# Notebook: a nanobody on a helical face of 5-carboxymethyl-2-hydroxymuconate isomerase

The target was 5-carboxymethyl-2-hydroxymuconate isomerase from Alphaproteobacteria, possibly one domain of it. The binder was a nanobody, numbered sequentially along the chain shown. Every structure and every binding outcome here was computed; nothing was measured.

Target sequence: MPHLSIQYSPQLDQSHDIKALCEQLGEVMVETGVFPRAGVRVRAFPAHHEFVADGHPDNAFVAMQAFVGAGRSLEDKQGAGSAIYAVAEAFFSDRLAGGHFLLSFEIFENDPALSWKRNTILPRLKVEAEPR

Starting design: QVQLVETGGGLVQPGGSLKLSCAASGSISDMYLLGWYRQAPGKQRELVATMLRNGSYTSEDSVKGRFTISRDNAKNTVYLQMNSLKPEDTAVYYCNAIRVRPDFANYWGQGTQVTVSS

This is the structural model for those sequences.
Amino acid sequence: MPHLSIQYSPQLDQSHDIKALCEQLGEVMVETGVFPRAGVRVRAFPAHHEFVADGHPDNAFVAMQAFVGAGRSLEDKQGAGSAIYAVAEAFFSDRLAGGHFLLSFEIFENDPALSWKRNTILPRLKVEAEPR
Amino acid sequence: QVQLVETGGGLVQPGGSLKLSCAASGSISDMYLLGWYRQAPGKQRELVATMLRNGSYTSEDSVKGRFTISRDNAKNTVYLQMNSLKPEDTAVYYCNAIRVRPDFANYWGQGTQVTVSS
């Protein structure tokens, strides 16, 4: 099941709607067609303590990690990653125009032998998505 | 492949208005993100306004209340209505469209010059 973890500089809460970021990233994850809606989760954590690059007080970061199940091709993961990153880039385009911002994103693939899950949302959504 | 062509740029006096058009060679109804960016000489390209397929949109703070992104899916055209223009709005304006499905694609137009001079 795919999920996206975000750590970010708390100052961004004063200038950006991080809840809206999570919603937009969740929607693009589904839109890629690579990740089933029932498993998609996005959450963000403000850093209680941080140091960024040269320590300039205006520096801020957003670091994102997606954790995905095995079995997808590299091409599919790259396409999905590009779509997710493009949404984040648009969201933070004001910060990317300056010299005090770091945005990063990586995808990590789970070992199926080391993954456990139980999803009660999936059965509900399958009934709701059936063609009529 | 979708091509994007911007029109409607030109010279305008401060306080004036322009409406930019971005004609797409294919359907924009399936695009996930539509946007306008601008680049002034010697500056980095910056976001002006974006619109998600779900109807949500954002605009950069310096243009809020003055610039409005919209679209006409039947004409495959994205618009930027620019009101109360200021000299600092002088830039090349670029249309952007991102398709997420069936595969990722990121389309950019060639740009149209907007010049606001007193």

The modelled site was helical. One stretch, from Gln24 to Thr32, offered the acids Glu27 and Glu31 beside the nonpolar Val28. Another, from Gly79 to Ala97, was mostly small residues. In the starting pose, binder Tyr32 (CDR1) lay against Glu27, Val28, Glu31 and Val87, and its side chain hydrogen-bonded to the backbone of Val28. In CDR2, Leu52 touched Gln24 and Arg53 formed a salt bridge with Glu31. In CDR3, Val100 sat among Val28, Glu31, Thr32 and Ala83, Arg101 lay on Glu31, and Phe104 covered Gly79, Ser82, Ala83 and Ala86. Framework Leu47 met Ser93.

## Trial 1: Y32F, L52H, R53K, V100H

With these four changes the design was predicted to bind far worse, and the starting design remained the baseline. The model no longer placed the binder reliably, so no new contacts could be read. A likely contributor was His100, a more polar side chain where Val100 had met Val28 and Ala83. The changes came together, so none can be blamed alone.

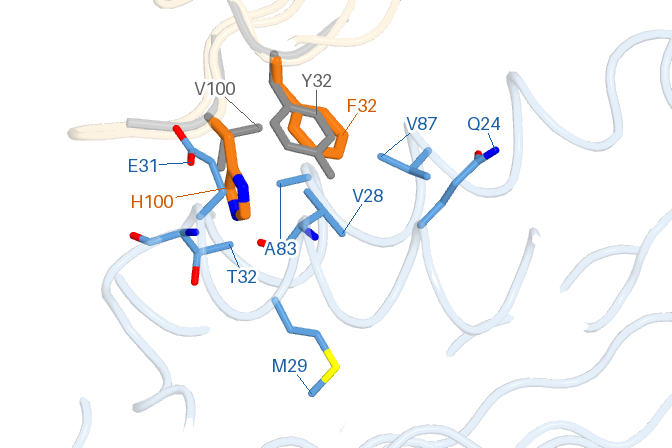
Close-up of Y32F and V100H laid onto the earlier pose, with the old side chains gray, the new ones orange, and target residues including Val28, Glu31 and Ala83 blue. These views use one predicted model apiece and draw its polar contacts as dashes; a bond that most other predictions lack is treated as absent in the text.

## Trial 2: P102G, D103G

Predicted affinity increased with this CDR3 pair, which became the baseline. Neither Pro102 nor Asp103 had held a steady target contact, and neither glycine gained one. The contacts therefore don't explain the gain. Glycine is more flexible than either residue it replaced, so an easier loop shape is one possible reason.

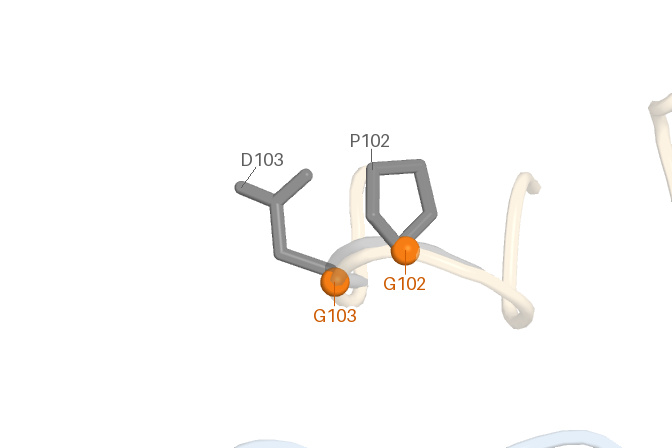
Close-up of P102G and D103G, with no target residue close enough to be drawn.

## Trial 3: Y32G, R53M, I98P, F104P

This set was predicted to bind far worse than the baseline, which stayed in place. No dependable pose came back. In the baseline, Tyr32 lay on Val28, Glu31 and Val87, Arg53 paired with Glu31, and Phe104 covered the small residues from Gly79 to Ala86; Ile98 only grazed Ala86. Gly32 and Pro104 removed both aromatic rings and Met53 removed a positive charge, losses that probably added up.

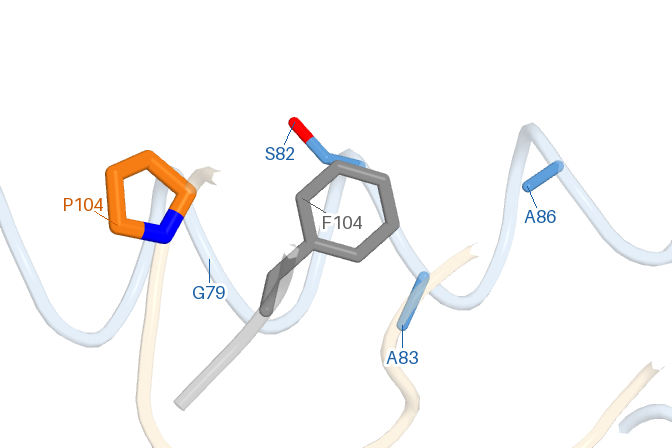
Close-up of F104P laid onto the earlier pose, with target residues Gly79, Ser82, Ala83 and Ala86.

## Trial 4: Y32F, L52I, R53K, F104Y

Here the design was predicted to bind better, and all four changes were carried into the new baseline. Phe32 kept the contacts with Val28, Glu31 and Val87 and added Glu27. Ile52 reached Gln24, which Leu52 had not steadily touched in the previous baseline. Lys53 preserved the salt bridge with Glu31, and Tyr104 still covered Gly79, Ser82 and Ala83. Unchanged Asn54 also gained a hydrogen bond to Glu27. The likely common thread is that charge and aromaticity were conserved, though no single change can take the credit.

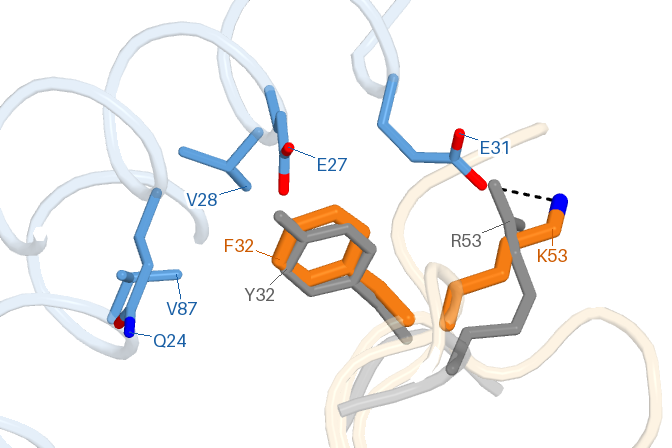
Close-up of Y32F and R53K, with target residues Gln24, Glu27, Val28, Glu31 and Val87.

## Trial 5: D30Y, N54A, R101L, Y104P

Predicted affinity decreased sharply with this group, so the baseline held. The binder could not be placed with confidence. Asp30 had made only slight contact with Glu31, but Asn54 had hydrogen-bonded to Glu27, Arg101 had paired with Glu31, and Tyr104 had covered Gly79, Ser82 and Ala83. Leu101 could not replace the positive charge facing Glu31, a plausible part of the loss.

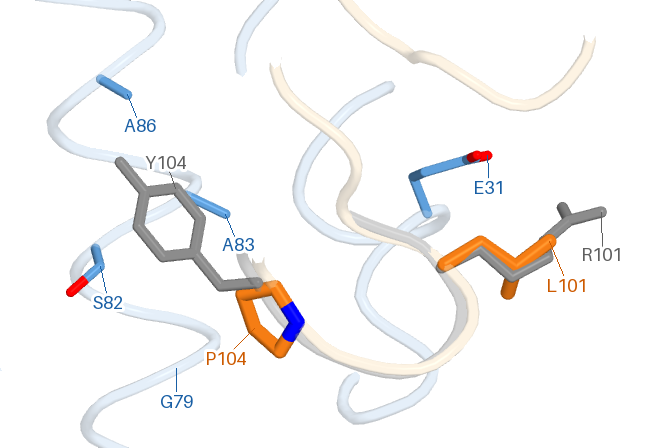
Close-up of Y104P and R101L laid onto the earlier pose, with target residues Glu31, Gly79, Ser82, Ala83 and Ala86.

## Trial 6: F32Y, I52F, T58V, R101K

The combination was predicted to bind better and became the baseline. Tyr32 returned with side-chain hydrogen bonds to Gln24 and to the backbones of Gln24 and Val28, while still lying on Val28, Glu31 and Val87. Phe52 covered Val87 as well as Gln24, and Val58 met Ala90, which Thr58 had not. Elsewhere, Leu33 reached Ala86 and Ser56 hydrogen-bonded to Gln24. There were costs: Lys101 still touched Glu31 but without the salt bridge, and Asn54 lost its bond to Glu27. Added nonpolar cover and the Tyr32 hydroxyl probably outweighed them.

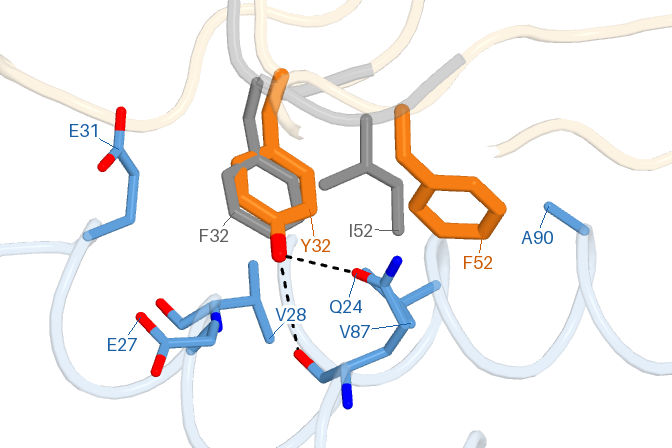
Close-up of F32Y and I52F, with target residues Gln24, Glu27, Val28, Glu31, Val87 and Ala90.

## Trial 7: Y57T, V58T, K101R, Y104F

This version was predicted to bind worse, leaving the baseline unchanged. Residue 57 had no steady target contact before or after. Thr58 made only marginal contact with Ala90, Arg101 regained a salt bridge with Glu31, and Phe104 kept its place on Gly79, Ser82 and Ala83. Meanwhile Tyr32 and Ser56 lost their hydrogen bonds to the Gln24 side chain, and Lys53 lost its packing on Glu31. The regained salt bridge evidently did not make up for the other changes; threonine's greater polarity beside Ala90 may have contributed.

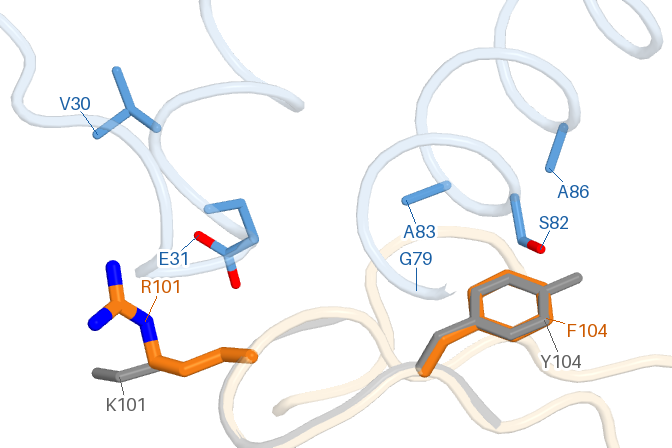
Close-up of Y104F and K101R, with target residues including Glu31, Gly79, Ser82 and Ala83.

## Trial 8: Y104F, A105K

Predicted affinity was essentially unchanged, and the baseline was kept. Phe104 covered the same Gly79, Ser82 and Ala83 as Tyr104, and residue 105 had no steady target contact in either form. The ring appears to matter more here than tyrosine's hydroxyl.

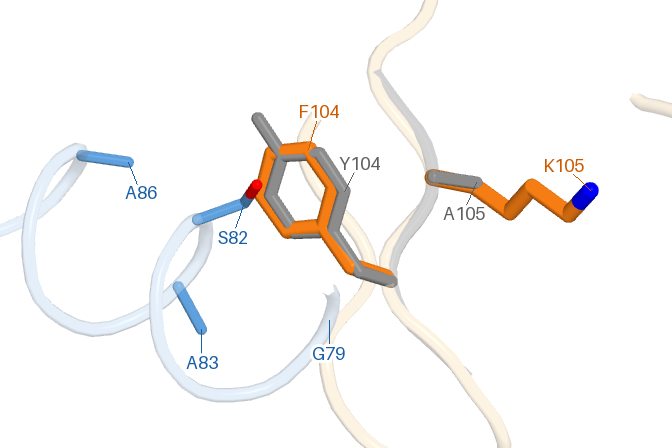
Close-up of Y104F and A105K, with target residues Gly79, Ser82, Ala83 and Ala86.

## Trial 9: T50W, K101D

The pair was predicted to bind far worse, so neither change was kept. The model gave no trustworthy placement. Thr50, in CDR2, had only brushed Ala90, while Lys101 had lain on Glu31. Asp101 put a negative charge near that acid, where repulsion would be expected; the much larger Trp50 may also have been hard to fit.

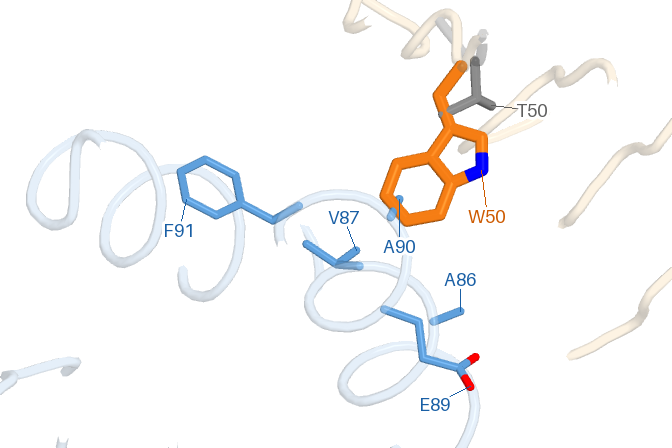
Close-up of T50W laid onto the earlier pose, with target residues including Ala86, Val87 and Ala90.

## Trial 10: Y32W, N54V, S56K, Y104R

A large drop in predicted affinity followed these four changes, and the baseline stood. The interface was no longer reliably modelled. Tyr32 and Ser56 had both hydrogen-bonded to Gln24, Asn54 had touched it lightly, and Tyr104 had covered Gly79, Ser82 and Ala83. Arg104 placed a charge where an aromatic ring had met small residues, a probable contributor.

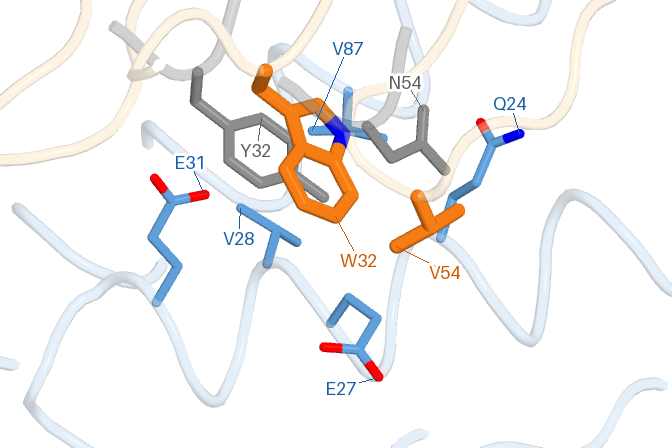
Close-up of Y32W and N54V, with target residues Gln24, Glu27, Val28, Glu31 and Val87.

## Trial 11: Y32F, L33M, S56A, Y104G

This design was predicted to bind worse, though not drastically, and the baseline remained. Phe32 kept its packing and added Glu27 but gave up the hydrogen bonds of Tyr32. Met33 touched Val87 as well as Ala86, and Val58 gained Phe91. Against that, Ala56 lost the hydrogen bond to Gln24, and Gly104 had no steady target contact. The lost polar bonds and missing ring together plausibly outweighed the new packing.

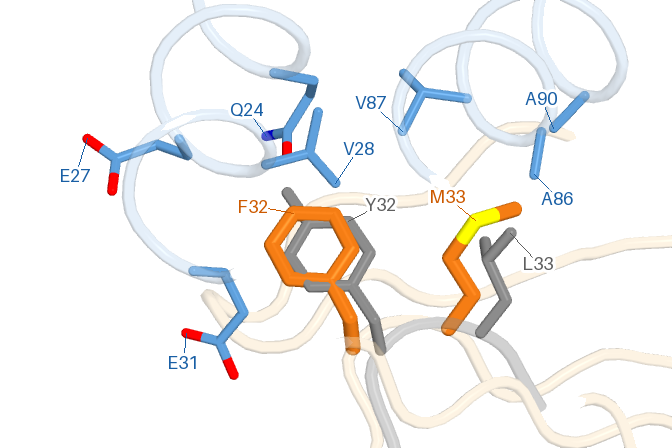
Close-up of Y32F and L33M, with target residues including Gln24, Val28, Ala86 and Val87.

## Trial 12: F52L, N54Q, V58L, Y104H

The predicted outcome was far worse, and the baseline was retained. No firm pose emerged. Phe52 had covered Gln24 and Val87, Val58 had met Ala90, and Tyr104 had covered Gly79, Ser82 and Ala83; Asn54 had made only light contact with Gln24. Leu52 and His104 offered smaller side chains than the rings they replaced, which may have weakened the cover.

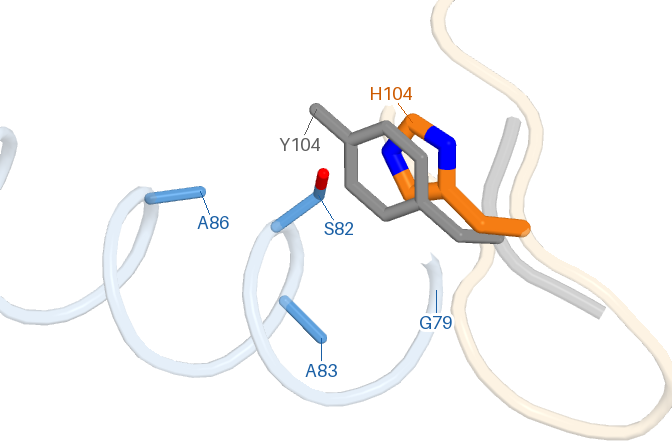
Close-up of Y104H laid onto the earlier pose, with target residues Gly79, Ser82, Ala83 and Ala86.

## Trial 13: V58M, Y104Q

With this pair, predicted affinity fell far below the baseline, which was kept. The binder settled in a different pose. Met58 moved from Ala90 to Glu27 and Glu31, and Gln104 exchanged its broad packing for a hydrogen bond to Ser82. That bond probably could not replace an aromatic ring's cover, although the changed pose blurs any residue-by-residue comparison.

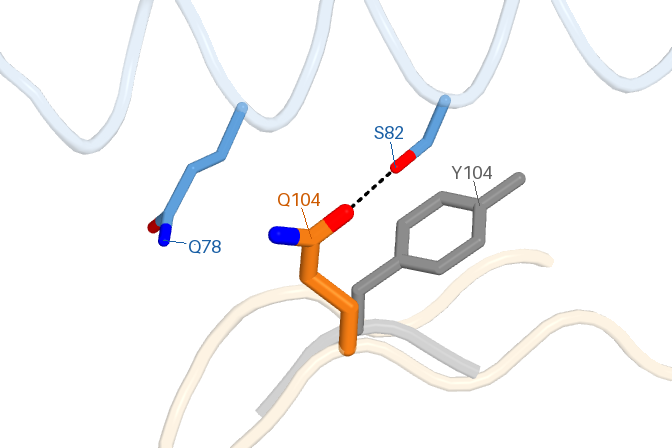
Close-up of Y104Q, the old binder laid onto the new pose, with target residues Gln78 and Ser82.

## Trial 14: Y32F, L33I, F52M, Y104H

These changes were predicted to make binding far worse, and the baseline survived. The pose shifted. Phe32 packed well but lacked the hydrogen bonds of Tyr32; Ile33 exchanged Ala86 for Val87, and Met52 exchanged Val87 for Glu27. His104 kept only Ala83. Lys53 no longer lay on Glu31, and Ser56 lost its bond to Gln24. Reduced aromatic cover at 104 was a likely factor among several.

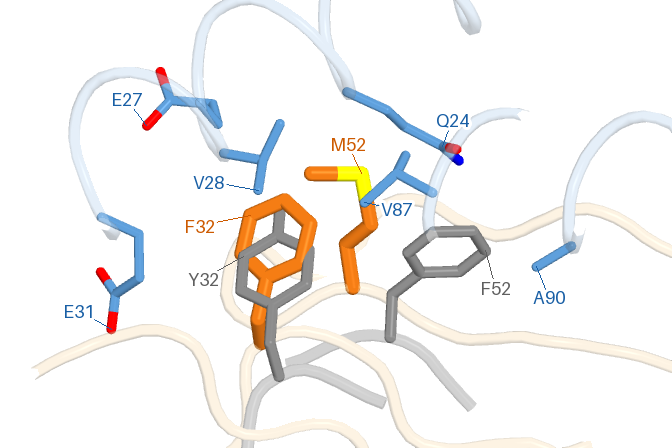
Close-up of Y32F and F52M, with target residues including Gln24, Glu27, Val28 and Val87.

## Trial 15: S56Y, V100M

Both changes were dropped after the design was predicted to bind far worse. Its placement was uncertain. Ser56 had hydrogen-bonded to Gln24, and Val100 had sat among Val28, Glu31, Thr32 and Ala83. Tyr56 and Met100 are both larger than the residues they replaced, so crowding is possible, but the trial cannot separate them.

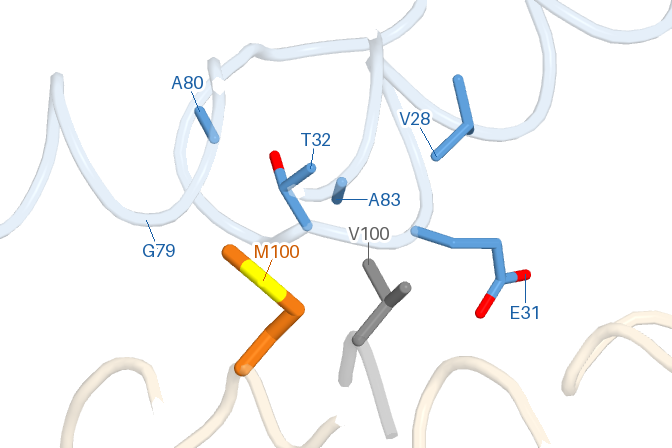
Close-up of V100M, with target residues including Val28, Glu31, Thr32 and Ala83.

## Trial 16: Y32L, T50F, K101R, Y104F

This set too was predicted to bind far worse, and the baseline was not replaced. No pose could be trusted. Phe104 had matched Tyr104 closely in trial 8, making it an unlikely main cause. Leu32 lacked both the ring and the hydroxyl of Tyr32, a more plausible source of loss, while Phe50 brought extra bulk near Ala90.

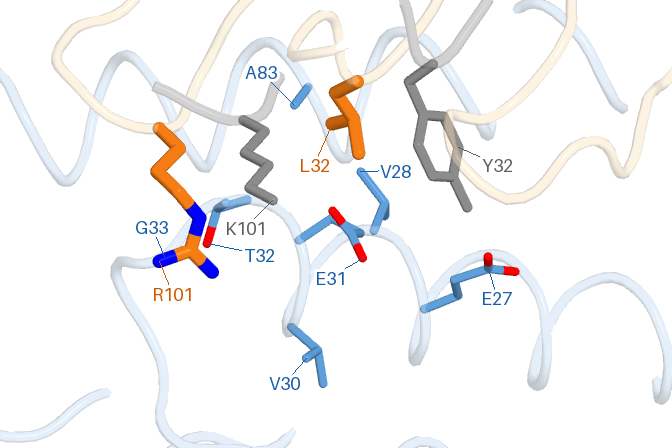
Close-up of Y32L and K101R, with target residues including Glu27, Val28, Glu31 and Ala83.

## The best design and what this target wants

The overall best was the design from trial 6, predicted to bind far better than the starting design. Its modelled interface carried moderate confidence.

Final design: QVQLVETGGGLVQPGGSLKLSCAASGSISDMYLLGWYRQAPGKQRELVATMFKNGSYVSEDSVKGRFTISRDNAKNTVYLQMNSLKPEDTAVYYCNAIRVKGGYANYWGQGTQVTVSS

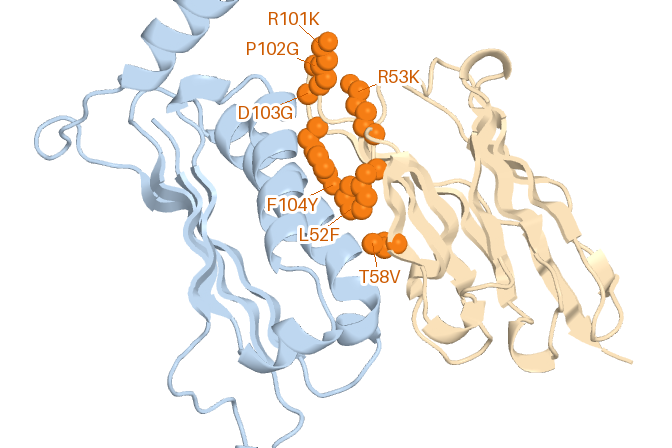
The whole final complex, with the target pale blue, the binder pale orange, and side chains that differ from the start shown as orange spheres.

The predictions favor an aromatic residue at 104 over Gly79, Ser82 and Ala83. Phenylalanine and tyrosine looked interchangeable there; proline, glycine, arginine, histidine and glutamine all appeared in losing groups. At 32, tyrosine combined packing on Val28 and Val87 with hydrogen bonds around Gln24. Phenylalanine was workable, but glycine, tryptophan and leucine accompanied large losses.

Facing Glu31, they favor lysine or arginine at 53 and 101, and advise against acidic or uncharged replacements. A salt bridge at 101 was not essential. Val100 suited its mixed pocket better than histidine or methionine in the sets tried. Phe52, Ser56 and Val58 completed the best interface, covering Val87, bonding to Gln24 and meeting Ala90 respectively. Large residues at 50 are best avoided, and glycines at 102 and 103 are worth keeping even without target contacts. Except for the near-equivalence at 104, most of these lessons come from changes made together, so they are leanings, not isolated effects.